# Shaping a nanobody against the LeuA allosteric domain

The surface this nanobody covers is mostly helical, with hydrophobic side chains lying beside polar and charged ones and a loop near the N-terminus. It belongs to a Pseudomonadota protein containing the allosteric (dimerisation) domain of 2-isopropylmalate synthase, LeuA. All structures and binding outcomes here are computer predictions, not measurements.

Target sequence: MNSIFASPVIEVIQALSLDQLWHEAESLGRIEVDHRIGGAAAYRVQIRFSRRSGTTVWAQGEDTNIAFAMAKAINEAREMGAGESK

Starting nanobody: QVQLQESGGGLVQAGGSLRLSCAASGNTPLPLLMGWYRQAPGKEREFVAAINVNDVTGYADSVKGRFTISRDNAKNTVYLQMNSLKPEDTAVYYCASLLTLYWGQGTQVTVSS

Backbone model:
Amino acid sequence: MNSIFASPVIEVIQALSLDQLWHEAESLGRIEVDHRIGGAAAYRVQIRFSRRSGTTVWAQGEDTNIAFAMAKAINEAREMGAGESK
Amino acid sequence: QVQLQESGGGLVQAGGSLRLSCAASGNTPLPLLMGWYRQAPGKEREFVAAINVNDVTGYADSVKGRFTISRDNAKNTVYLQMNSLKPEDTAVYYCASLLTLYWGQGTQVTVSS
Repeated sequence: MNSIFASPVIEVIQALSLDQLWHEAESLGRIEVDHRIGGAAAYRVQIRFSRRSGTTVWAQGEDTNIAFAMAKAINEAREMGAGESK
Repeated sequence: QVQLQESGGGLVQAGGSLRLSCAASGNTPLPLLMGWYRQAPGKEREFVAAINVNDVTGYADSVKGRFTISRDNAKNTVYLQMNSLKPEDTAVYYCASLLTLYWGQGTQVTVSS
């Protein structure tokens, strides 16, 4: 399966503002960001939400670029069921 | 929650053009990142083009210069203008919301030689 984050998509994501990405992530759950100095992955974005079962889960994205870390976290949260009304 | 519906596919001769439309319905504006993917029989789904809400676009190398993605916020619609079509462009074309993983049901494009 081709990656949804193929090379040209990465550049399109990186052109989104942090406000735009934050608003999207916020609609899915509570956002936590960890910024590590000197690591290979400088940002870790976590989105915490509750599944329909009531289980609390954390989606995560890591990247040296904050927009891409946010995008990965959003994508993983959606794969885990975040934002489903039923 | 967003439903995506493609239209505009069909049969066209090599060298011809088609314009695909992807209408988004639901109680929201178009998602932040919209795109087109395609899948030919026996092949994996592949990226074609993407556009964000700031009108920044990206294209697969195989379609660059021939295909143009655009969006119309008033109509909640994304378009794929396909020019200089080749038989290898034959596929089911899917509209998608790339970050939030909503997919359309697909529209068939067939390019005959």

Residues are numbered sequentially, not by an antibody scheme. In the binder's first binding loop, CDR1, Leu32 lies against the target's Leu16, Gln20, Leu21 and Glu24, and Leu33 against its Val12 and Ile13. CDR2 meets the target between Val12 and Gln20, while CDR3 reaches the target helix bearing Asn75 and Arg78. Each trial alters the working design, the best one so far.

## Trial 1: Phenylalanine in place of Tyr59

What does removing a hydroxyl from CDR2 do?

Result: The modelled interaction is essentially unchanged, and the swap is not kept. Either ring only grazes the target's Pro8, so the hydroxyl seems to contribute little.

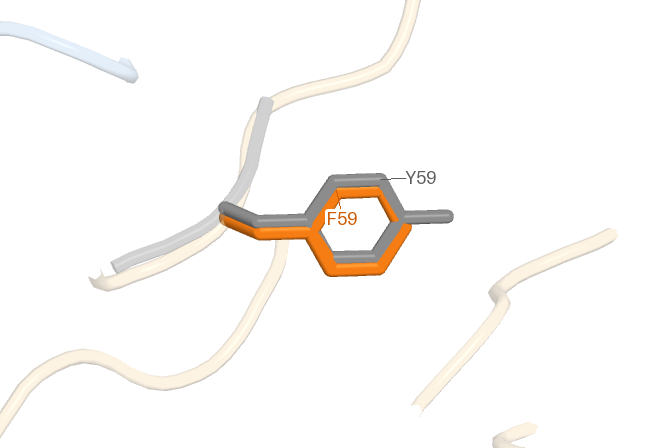
Phenylalanine in place of Tyr59, with no target residue near enough to draw; close-ups show old side chains gray, new ones orange and target residues blue. Throughout, dashed lines are the polar contacts of just the one model drawn; only those that persist from model to model count as bonds in the text.

## Trial 2: Glycine in place of Leu101

What happens when this CDR3 side chain goes?

Result: The modelled interaction gets weaker, so leucine stays. It rests against the target's Asn75, Arg78 and Glu79, whereas glycine makes no lasting contact. The binder's Leu98 also loses its contacts with target Val9 and Asn75, and its Asn54 loses a hydrogen bond to target Ala15.

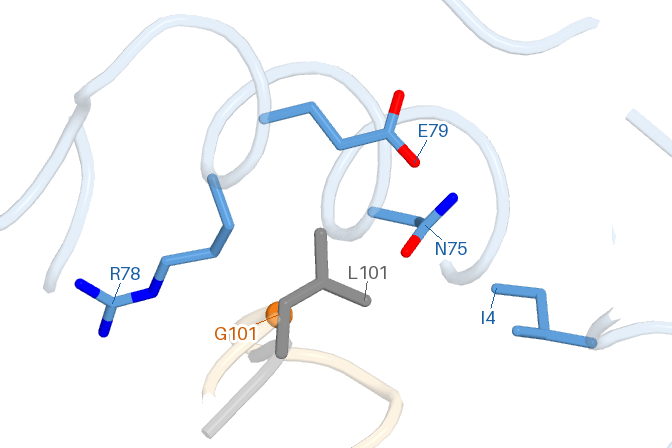
Glycine in place of Leu101, with target Ile4, Asn75, Arg78 and Glu79.

## Trial 3: Leucine in place of Val53

How does a longer side chain fare here in CDR2?

Result: It weakens the modelled interaction and is dropped. Both residues merely brush the target's Leu16 and Gln20, but the backbone hydrogen bonds from binder Leu98 and Leu99 to target Asn75 disappear. The extra bulk may shift how the binder sits.

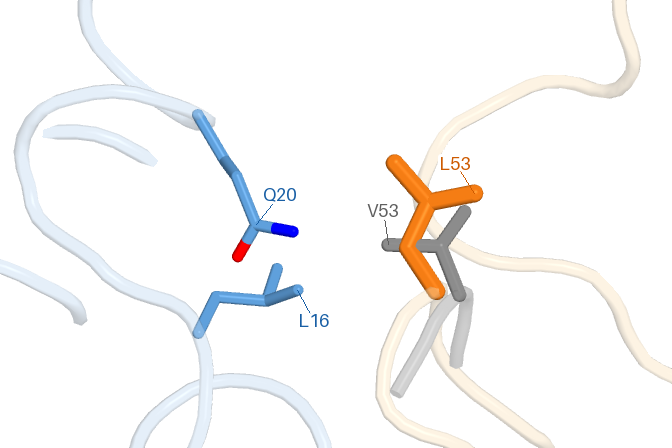
Leucine in place of Val53, with target Leu16 and Gln20.

## Trial 4: Serine in place of Leu101

What does a small polar residue do at this position?

Result: The modelled interaction weakens, leaving the working design unchanged. Serine finds no steady partner, the binder's backbone bonds to target Asn75 go, and binder Thr100 leaves target Glu24. As with glycine, removing leucine appears to unsettle this version of CDR3.

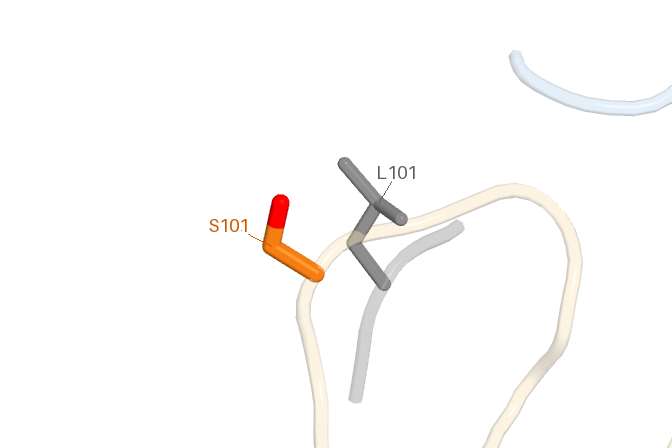
Serine in place of Leu101, with the old binder laid onto the new pose and no target residue near enough to draw.

## Trial 5: Histidine in place of Leu32, phenylalanine in place of Ile51 and Tyr102

What follows from a swap in every CDR?

Result: The modelled interaction gets much weaker, and none is kept. The binder can no longer be placed reliably. Histidine brings polarity to Leu32's partly hydrophobic site, and phenylalanine lacks the hydroxyl through which Tyr102 may bond to target Arg78. Ile51 only skims target Val12, but no swap can be singled out.

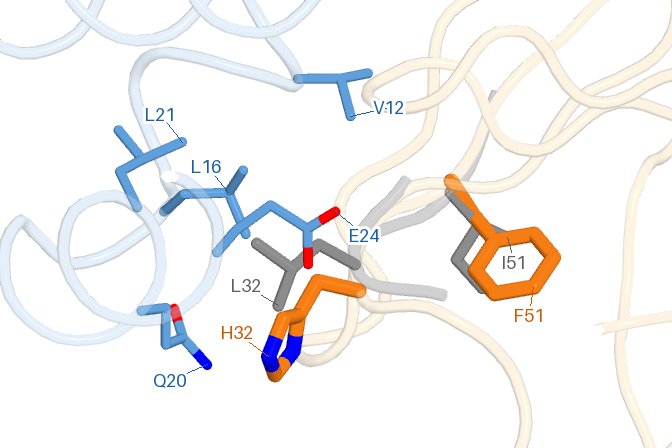
Histidine in place of Leu32 and phenylalanine in place of Ile51, with target Val12, Leu16, Gln20, Leu21 and Glu24.

## Trial 6: Tryptophan in place of Leu99, phenylalanine in place of Thr100 and Leu101

How does CDR3 respond to a row of aromatic rings?

Result: A far weaker modelled interaction rules the set out. In the working design, Leu99 nestles against target Phe5 and Ala71, and Thr100 against target Glu24 and Arg78. The rings may crowd this surface, though the variant's position is too uncertain to tell.

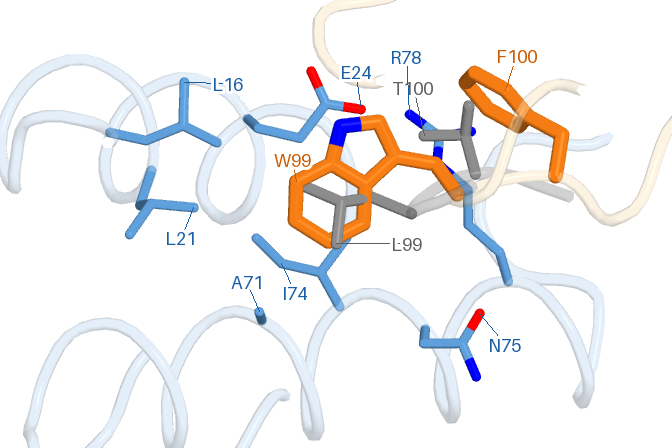
Tryptophan in place of Leu99 and phenylalanine in place of Thr100, with target residues including Glu24, Ala71, Asn75 and Arg78.

## Trial 7: Serine in place of Thr28, leucine in place of Thr100, glycine in place of Leu101

What comes of moving a leucine along CDR3 while trimming CDR1?

Result: The modelled interaction gets stronger, and all three swaps enter the working design. Leu100 keeps threonine's contacts with target Glu24 and Arg78, including the backbone hydrogen bond to Arg78. Binder Ser28 and Gly101 make no lasting contact.

Leucine may cover the carbon stretches of those charged side chains better, but its effect is not isolated. Gly101 alone weakens the modelled interaction, so a swap that loses by itself can belong to a winning set.

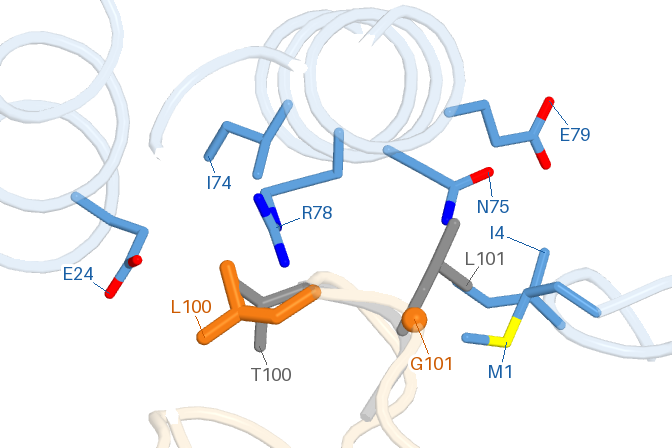
Leucine in place of Thr100 and glycine in place of Leu101, with target residues including Glu24, Asn75, Arg78 and Glu79.

## Trial 8: Phenylalanine in place of Leu32, serine in place of Val53, aspartate in place of Asn54

What do a ring, a hydroxyl and a charge do together?

Result: They greatly weaken the modelled interaction and are discarded. No dependable arrangement emerges. Binder Asn54 normally hydrogen-bonds to the target's Gln20 and Ala15 backbone, and aspartate's side chain cannot donate such bonds. Either companion swap could also be responsible.

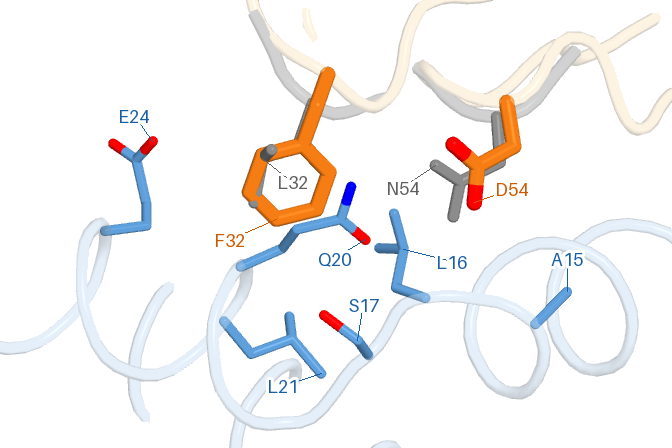
Phenylalanine in place of Leu32 and aspartate in place of Asn54, laid onto the earlier pose near target Ala15, Leu16, Gln20 and Leu21.

## Trial 9: Isoleucine in place of Leu99

Does the branch point of this CDR3 side chain matter?

Result: The modelled interaction becomes much weaker, so leucine remains. Leu99 touches target Ala71 and bonds through its backbone to target Asn75. Isoleucine meets target Ile74 instead, and binder Leu100 loses its bond to target Arg78. Branching nearer the backbone probably displaces the loop.

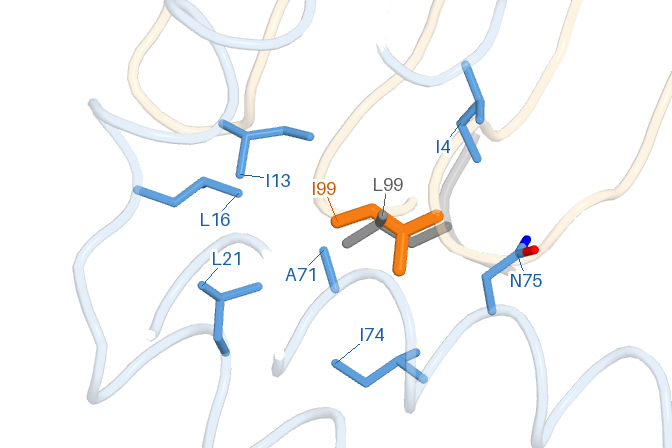
Isoleucine in place of Leu99, with target residues including Ala71, Ile74 and Asn75.

## Trial 10: Serine in place of Asn54

How does a shorter polar residue behave in CDR2?

Result: The modelled interaction weakens sharply, and asparagine stays. The variant has no trustworthy placement. Serine may be too short to bridge the target's Ala15 backbone and Gln20 as the amide does.

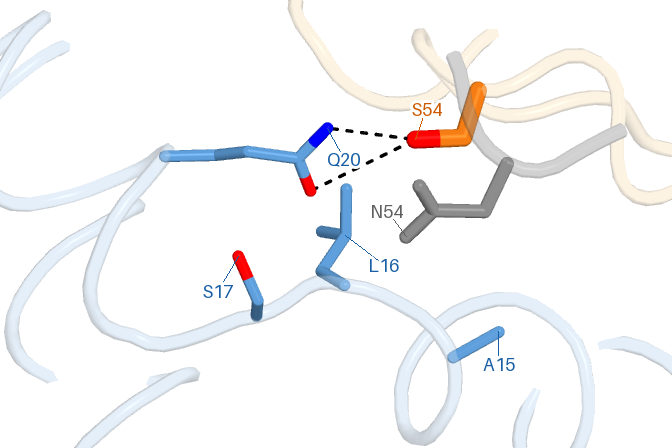
Serine in place of Asn54, with target Ala15, Leu16, Ser17 and Gln20.

## Trial 11: Proline in place of Gly58

What does stiffening the CDR2 backbone do?

Result: It makes the modelled interaction far weaker and is not adopted. Glycine only grazes target Pro8 and Val12, and the new contacts cannot be read reliably. Proline may distort the backbone or need room that is unavailable.

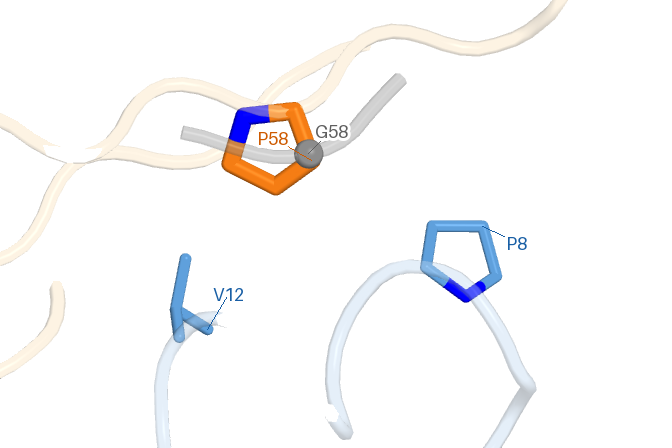
Proline in place of Gly58, with target Pro8 and Val12.

## Trial 12: Tyrosine in place of Leu99

How does a lone aromatic swap fare in CDR3?

Result: The modelled interaction is much weaker, and leucine is retained. The binder's position becomes uncertain. Together with the isoleucine trial, this suggests that the space beside target Ala71 suits leucine's particular shape.

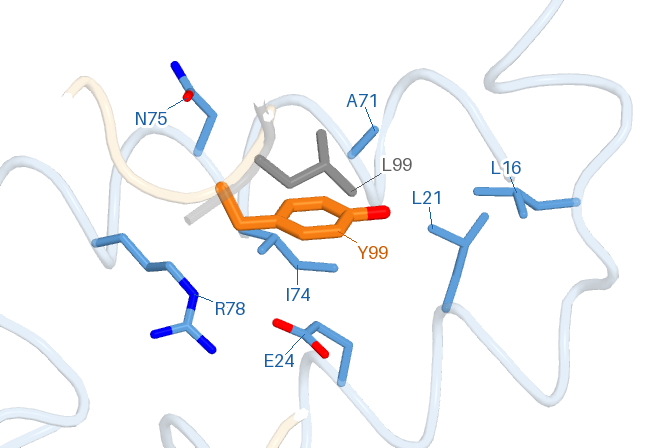
Tyrosine in place of Leu99, with target residues including Leu21, Ala71, Ile74 and Asn75.

## Trial 13: Glutamate in place of Leu33, aspartate in place of Tyr59, alanine in place of Leu100

What happens with added negative charge and a smaller CDR3 residue?

Result: The modelled interaction gets far weaker, and the set is dropped. Binder Glu33 keeps target Ile13 but loses Val12, binder Asp59 still only brushes target Pro8, and binder Ala100 has no steady partner. New contacts elsewhere, including binder Ala50 with target Val9 and Val12, do not compensate. Charge on a hydrophobic patch and lost CDR3 packing are both plausible causes.

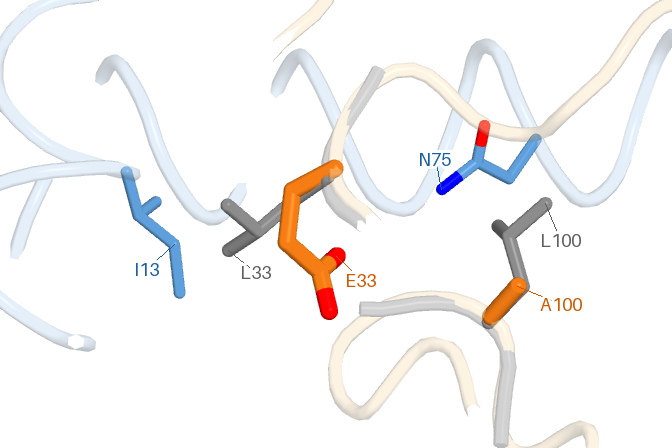
Alanine in place of Leu100 and glutamate in place of Leu33, with target Ile13 and Asn75 and the old binder laid onto the new pose.

## Trial 14: Tryptophan in place of Val56

What does a large ring do at this CDR2 position?

Result: The modelled interaction gets weaker, so valine stays. Both residues lie against target Ala15, and tryptophan apparently adds bulk without finding another partner.

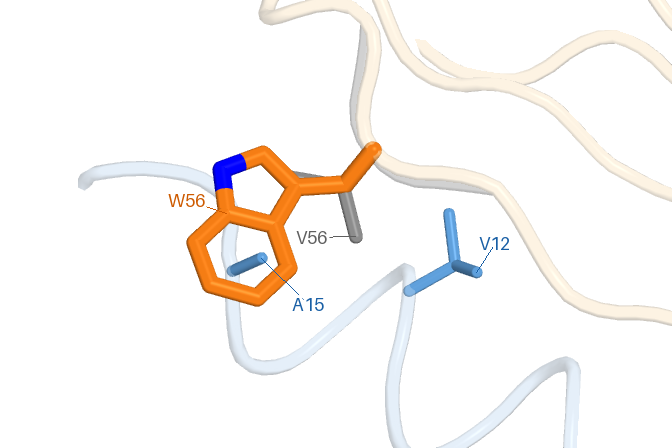
Tryptophan in place of Val56, with target Val12 and Ala15.

## Trial 15: Lysine in place of Gly58

How does a long, positive side chain fare here?

Result: The modelled interaction weakens greatly, and glycine remains. Lysine gains contact with target Pro8 and a salt bridge to target Glu11, yet binder Leu98 and Leu99 lose their backbone bonds to target Asn75. Like proline, it may disturb a fit that depends on glycine's small size.

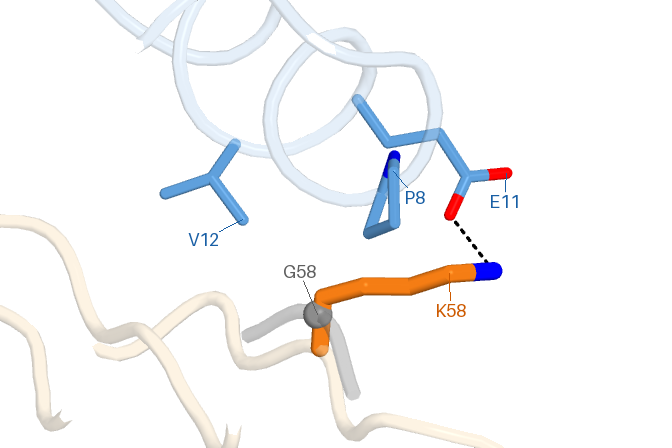
Lysine in place of Gly58, with target Pro8, Glu11 and Val12.

## Trial 16: Leucine in place of Thr57

What follows from making this CDR2 residue more hydrophobic?

Result: The modelled interaction strengthens, and Leu57 joins the working design. Old and new side chains alike only skim target Val12, so the contacts do not explain the gain.

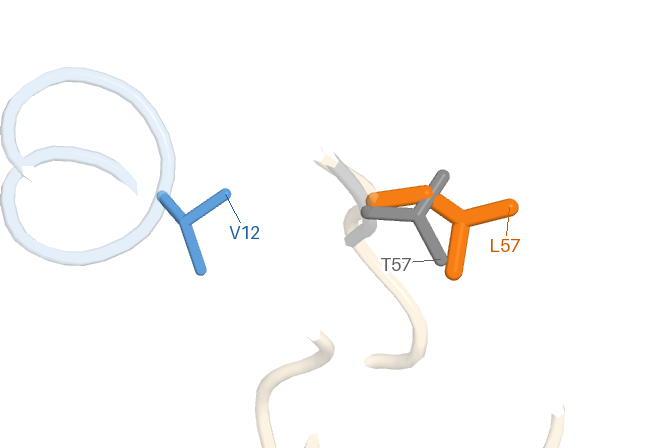
Leucine in place of Thr57, with target Val12.

## Trial 17: Isoleucine in place of Leu98

What does moving the branch point do at this CDR3 position?

Result: The modelled interaction gets stronger, and Ile98 is kept. Both residues rest on target Val9 and bond through the backbone to target Asn75. Isoleucine may fit more snugly, but the unchanged contacts leave the reason open.

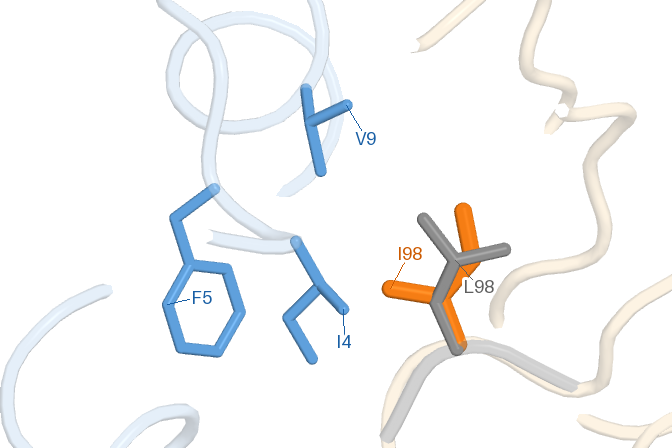
Isoleucine in place of Leu98, with target Ile4, Phe5 and Val9.

## The final design and what the target favors

The best design overall: QVQLQESGGGLVQAGGSLRLSCAASGNSPLPLLMGWYRQAPGKEREFVAAINVNDVLGYADSVKGRFTISRDNAKNTVYLQMNSLKPEDTAVYYCASILLGYWGQGTQVTVSS

It carries Ser28, Leu57, Ile98, Leu100 and Gly101. Its modelled interaction is far stronger than the starting design's, and its interface is predicted with confidence.

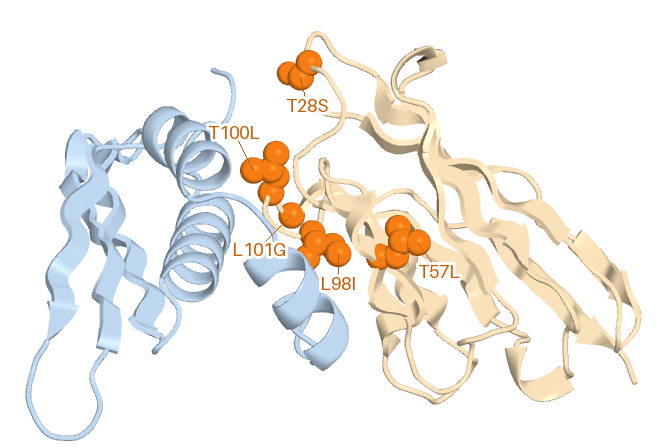
The final complex, with the target pale blue, the binder pale orange and side chains that differ from the start as orange spheres.

The predictions favor aliphatic side chains of specific shape. In CDR3, these are Ile98 on target Val9, Leu99 on target Phe5 and Ala71, and Leu100 along target Glu24 and Arg78, with the loop's backbone bonded to target Asn75 and Arg78. In CDR1, Leu32 and Leu33 cover the target's hydrophobic residues from Val12 to Leu21.

Around these, the favored binder keeps the amides of Asn52 and Asn54 for hydrogen bonds to the target backbone, a compact Val56, and glycine at position 58. Its framework Tyr37 and Phe47 cover the target's N-terminal stretch, and its Tyr102 bonds to target Arg78.

The predictions disfavor reshaping binder Leu99, shortening Asn54, or enlarging positions 53, 56 and 58. Charge at binder position 33 is suspect, though tested only in combination. They also disfavor swaps that cost CDR3 its backbone bonds to target Asn75, even in exchange for a salt bridge.